Substitutions in a minibinder against an exonuclease

The target is an exonuclease: MKRRYVAIDFETMDTWRATVCSIGIAVIKDNKITDTFYSLICPPSKDENYYCCKVHGLSYKDVKNSPSFQEIWEMIDKKYIKGSPLIAHNVGFEKSCINECNSEFGTNNKYEYVDTLKLGRRLLTELPNHQLDTVCEALGYHLKNHHNALDDAMACAEIFIRLNKKYRKVLNG

The starting binder is: MDVLVEIERRPDGTLVDTLRSPSDDPAAIRAAFDLAWRVAEEGDVSRVAVYEVDPDGDPRVLFDRRR

No experiment stands behind the structures or binding outcomes that follow; all are computed predictions.

1. We begin with R30S in the binder's helix, where Arg30 forms a salt bridge with target Glu71. The predicted effect on binding is strongly unfavorable. Ser30 finds no steady partner, and binder Pro26 loses contact with target Asn65. Serine is short and uncharged, so the missing charge pair is the likely cause.

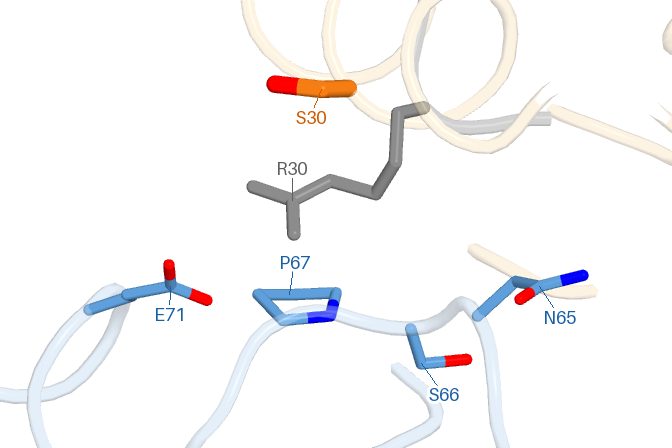
R30S beside target Asn65, Ser66, Pro67 and Glu71, with the old side chain in gray, the new one in orange and target residues in blue. In every panel, a dashed line is a polar contact in that particular model; only those that persist from model to model count as bonds in the text.

2. Next is W37F, at a helix tryptophan that rests against the target's Phe37 and Met75. This substitution is predicted to strengthen binding, and the design becomes the parent sequence, the one we build on. The new phenylalanine touches target Pro67, Ile72 and Met75, while binder Phe63 picks up target Ser39. The smaller ring probably settles more comfortably into this hydrophobic patch.

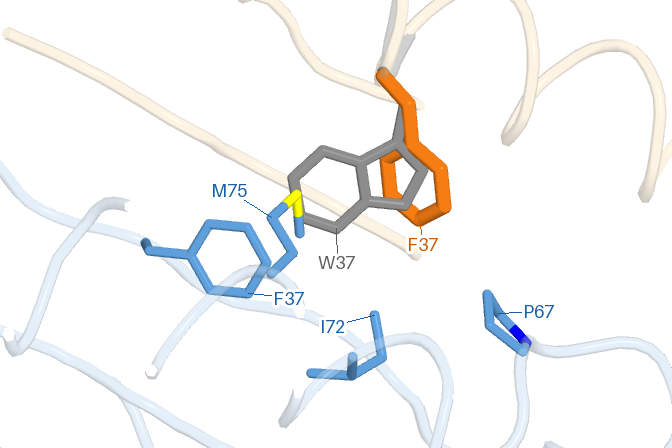
W37F with target Phe37, Pro67, Ile72 and Met75.

3. Further along the helix, E41D shortens the glutamate that pairs with target Lys79. The computed verdict is essentially unchanged binding, so we keep Glu41. Aspartate makes the same salt bridge, perhaps because the flexible lysine can reach either acid.

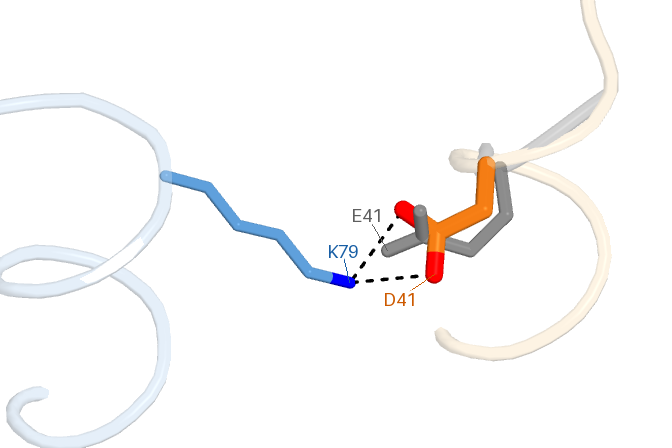
E41D beside target Lys79.

4. V61L takes us to the binder's fourth strand, where Val61 lies against target Tyr38. As modelled, it leaves binding about the same, and valine stays. Leucine meets the same tyrosine, suggesting room for either aliphatic side chain. Binder Phe63 lets go of target Ser39 at no apparent cost.

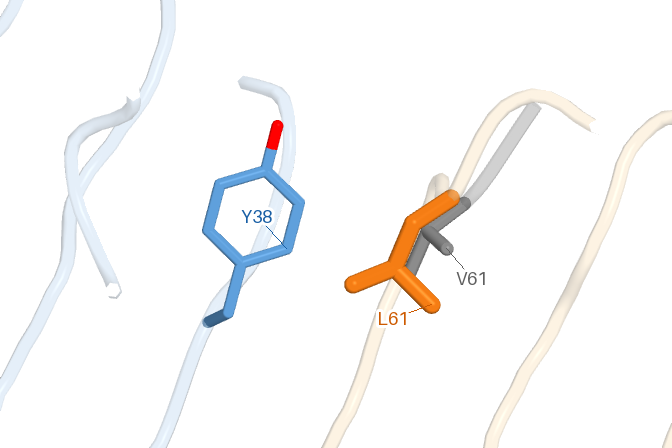
V61L beside target Tyr38.

5. Back on the helix, F33Q replaces a ring that sits against target Ser66 and Pro67. With it in place, predicted binding is far weaker than for the parent sequence. Gln33 retains only Pro67, and binder Phe37 and Phe63 lose target Pro67 and Ser39, respectively. A flexible amide probably cannot supply the broad surface with which the ring supports this cluster.

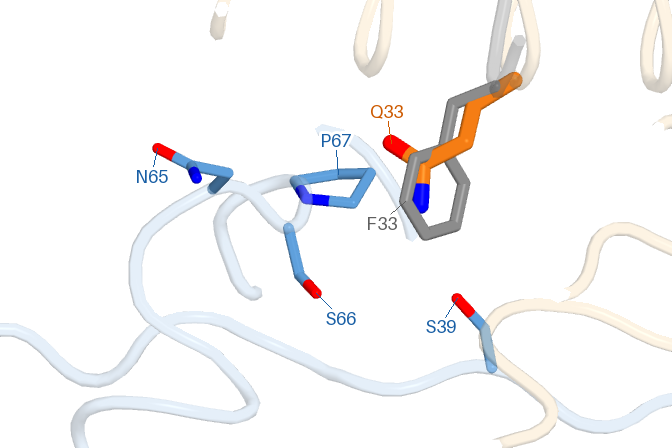
F33Q with target Ser39, Asn65, Ser66 and Pro67.

6. Now consider R60F on the fourth strand, where Arg60 leans on target Asp62 and forms a salt bridge with it. The predicted effect is neutral, and arginine stays. Phe60 gives up the charge pair but touches target Leu40 and Leu58 as well as Asp62. Hydrophobic packing seems to repay the loss.

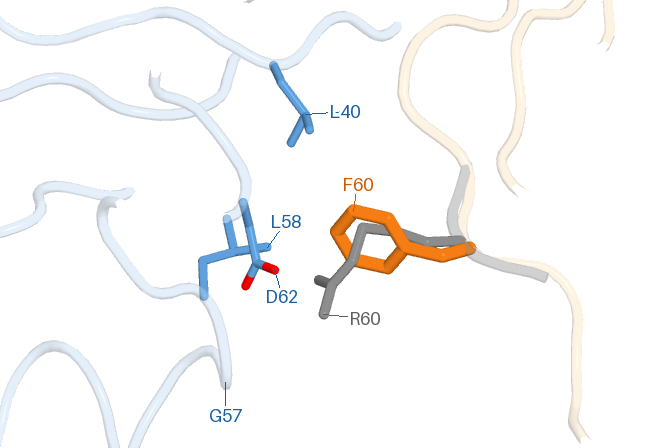
R60F with target Leu40, Gly57, Leu58 and Asp62.

7. R66A trims a residue on the same strand whose backbone hydrogen-bonds to that of target Thr36. Binding is predicted to remain about the same, so the parent sequence stands. Ala66 keeps the bond, which fits a position that contributes mainly through its backbone.

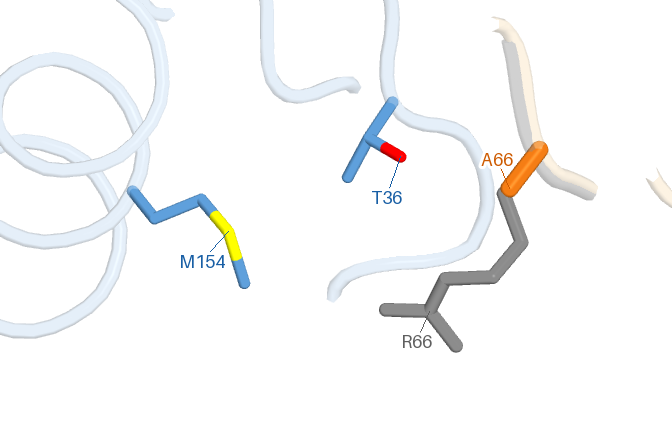
R66A with target Thr36 and Met154.

8. R60Y returns to the strand arginine paired with target Asp62. The computed verdict is reduced binding. Tyr60 still touches Asp62, but has neither arginine's salt bridge nor phenylalanine's leucine contacts. Its hydroxyl may keep the ring from settling against those leucines, leaving the lost charge uncompensated.

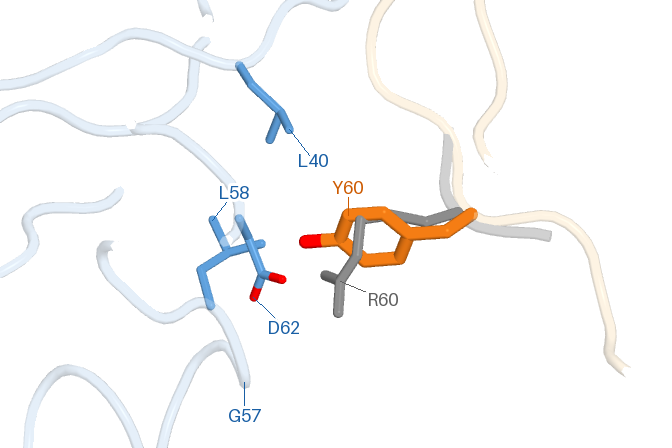
R60Y with target Leu40, Gly57, Leu58 and Asp62.

9. R30Y puts a ring in place of the helix arginine that pairs with target Glu71. According to the prediction, it decreases binding. Tyr30 lies against target Asn65 instead, and binder Phe63 loses target Ser39. The new packing may explain why tyrosine costs less than serine, but both results point to the value of the salt bridge.

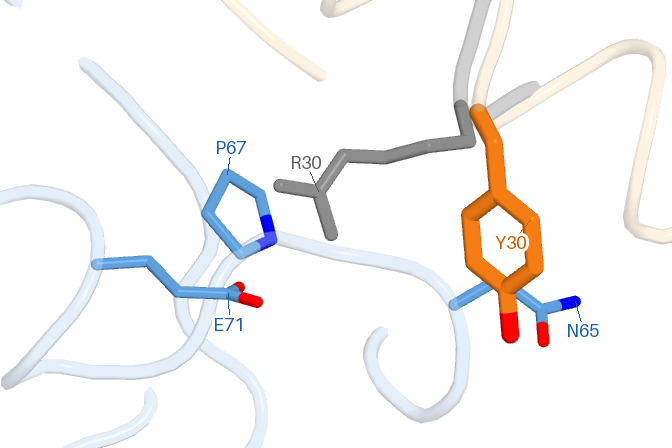
R30Y with target Asn65, Pro67 and Glu71.

10. This design combines E41D+L62R+D64A. On the helix, Glu41 pairs with target Lys79; on the fourth strand, Leu62 touches target Leu40 and bonds to its backbone, while Asp64 bonds to the backbone of target Tyr38. With these substitutions in place, predicted binding is weaker than for the parent sequence. Those contacts all survive, and Arg62 adds hydrogen bonds to target Ser66 and the backbone of target Asp62. Meanwhile, binder Arg65 moves from target Phe37 to Tyr80, and binder Phe63 loses target Ser39. That rearrangement may outweigh the new bonds, though we cannot blame any single substitution.

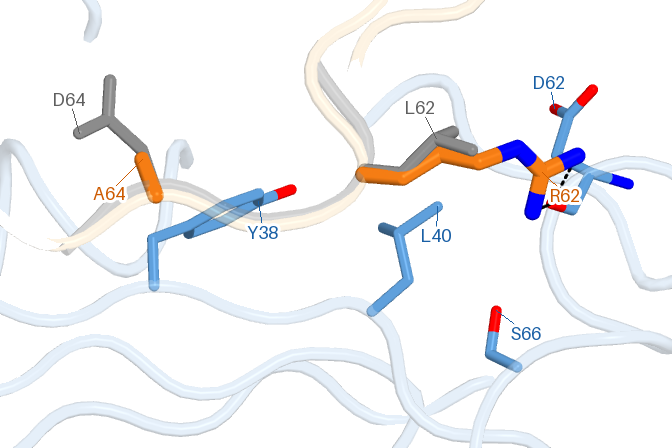
L62R+D64A with target Tyr38, Leu40, Asp62 and Ser66.

11. F33S+L62I+D64V changes the helix ring lying on target Ser66 and Pro67, along with the strand residues paired with target Leu40 and Tyr38. The predicted effect is strongly unfavorable. The binder cannot be placed reliably on the target, so we have no new contacts to read. Losing the ring is a plausible cause, given F33Q, but the strand substitutions may contribute.

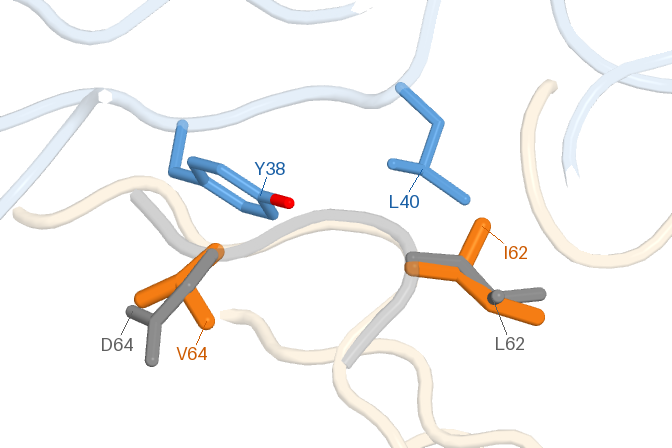
L62I+D64V with target Tyr38 and Leu40, the variant superimposed on the pose of the parent sequence.

12. E41D+D58N+L62R alters the helix partner of target Lys79, a loop aspartate with no lasting target contact, and the strand leucine against target Leu40. The combination is predicted to weaken binding. Asp41 keeps the salt bridge, Asn58 remains unengaged, and Arg62 holds Leu40 while again bonding to target Ser66 and the Asp62 backbone. Binder Phe63 loses target Ser39, but that also happens with the neutral V61L, so the contacts do not explain this result.

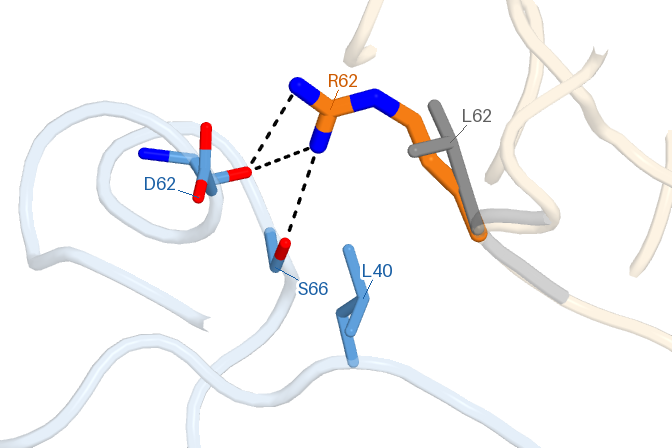
L62R with target Leu40, Asp62 and Ser66.

13. D17E+F33Y+L62R alters a second-strand aspartate with no steady target partner, the helix ring on target Ser66 and Pro67, and the strand leucine against target Leu40. The computed verdict is improved binding, and this design becomes the parent sequence. Tyr33 preserves the ring's packing and adds a hydrogen bond to target Ser66. Arg62 keeps Leu40 and bonds to that same serine and the target's Asp62 backbone. Glu17 stays unengaged, and binder Phe63 loses target Ser39. Since L62R also appears in designs that fare worse, the gain may come from Tyr33, alone or together with Arg62, but no design isolates it.

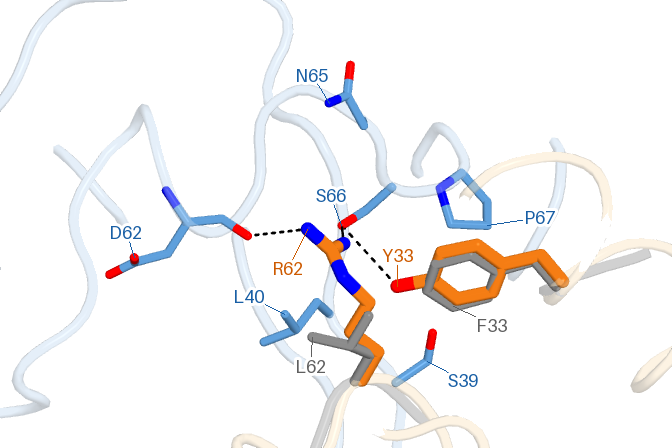
F33Y+L62R with target Ser39, Leu40, Asp62, Asn65, Ser66 and Pro67.

14. P11G+L19S+R60F changes a loop proline and a second-strand leucine, neither in steady contact with the target, plus the arginine paired with target Asp62. As modelled, binding is essentially unaffected, and we carry none of these forward. Gly11 and Ser19 find no partners, while Phe60 again covers target Leu40, Leu58 and Asp62. Binder Phe37 gains the target's Phe37, and binder Pro26 loses target Asn65. Packing again appears to be an even trade for the salt bridge.

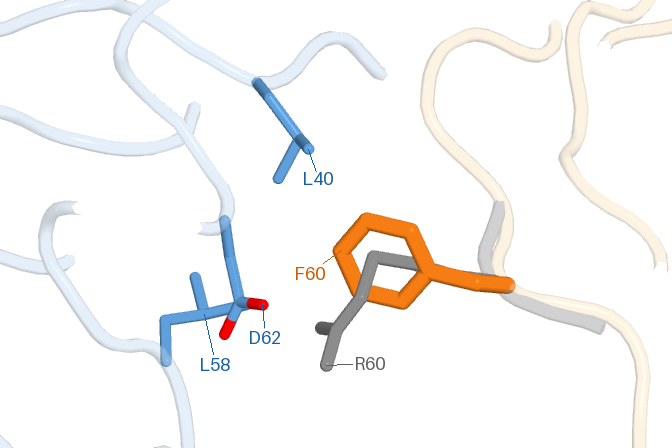
R60F with target Leu40, Leu58 and Asp62.

15. Here D64A comes alone, at the strand position whose backbone pairs with target Tyr38. With it in place, predicted binding is weaker than for the parent sequence. The backbone bond persists, but binder Arg65 leaves target Phe37 and hydrogen-bonds to target Tyr80, as in design 10. The aspartate may therefore matter indirectly, by helping to position its neighbor.

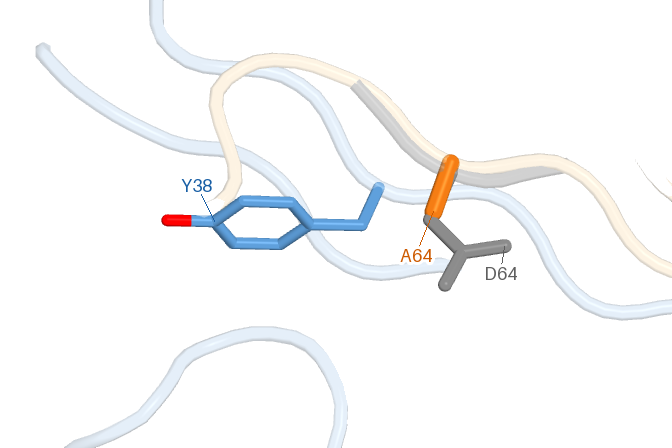
D64A beside target Tyr38.

16. F37Y+F63A+R66T changes the helix ring against target Pro67, Ile72 and Met75, the strand ring against target Phe37, and the backbone partner of target Thr36. The predicted effect is strongly unfavorable. Tyr37 trades target Pro67 for Phe37, Ala63 touches only target Ser39, and Thr66 keeps the backbone bond. Binder Arg65 again shifts from target Phe37 to Tyr80, and binder Glu41 adds packing against target Lys79. Removing one ring and bringing a hydroxyl into a hydrophobic patch could both hurt, but we cannot separate their effects.

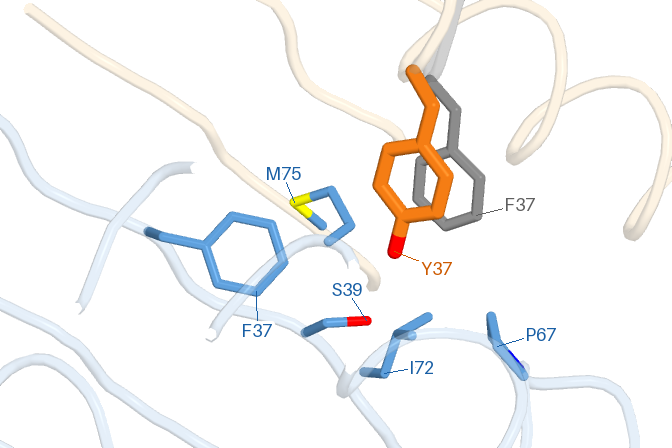
F37Y with target Phe37, Ser39, Pro67, Ile72 and Met75.

The best design overall is design 13, carrying D17E+F33Y+W37F+L62R relative to the start. It is predicted to bind better than the starting binder, and its interface is modelled with confidence.

Its sequence is: MDVLVEIERRPDGTLVETLRSPSDDPAAIRAAYDLAFRVAEEGDVSRVAVYEVDPDGDPRVRFDRRR

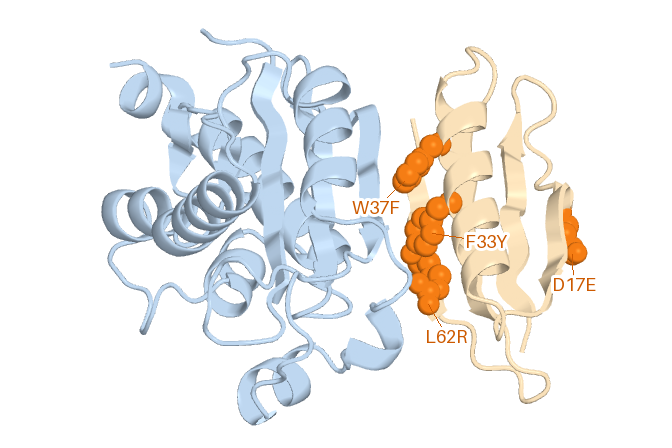
The final complex, with the target in pale blue, the binder in pale orange and side chains that differ from the start as orange spheres.

So what does this target want? On the binder's helix, the predictions favor Arg30 opposite target Glu71, and phenylalanine over tryptophan at position 37, against target Pro67, Ile72 and Met75. They favor an aromatic ring at position 33 over target Ser66 and Pro67; the best design uses tyrosine there, sharing Ser66 with binder Arg62. Either acid at position 41 serves target Lys79.

On the fourth strand, the favored designs pair the backbone of positions 62, 64 and 66 with target Leu40, Tyr38 and Thr36. They keep Asp64, with binder Phe63 and Arg65 against target Phe37. There is more freedom nearby: arginine or phenylalanine at position 60, valine or leucine at 61, and arginine or alanine at 66.

The predictions argue against giving up the charge at binder position 30 or the ring at 33, and against tyrosine at 60 or alanine at 64. Binder Tyr37 and Ala63 are suspect too, though seen only in combination. Extra hydrogen bonds alone do not guarantee a predicted gain; the best design adds them while keeping its aromatic packing and salt bridges.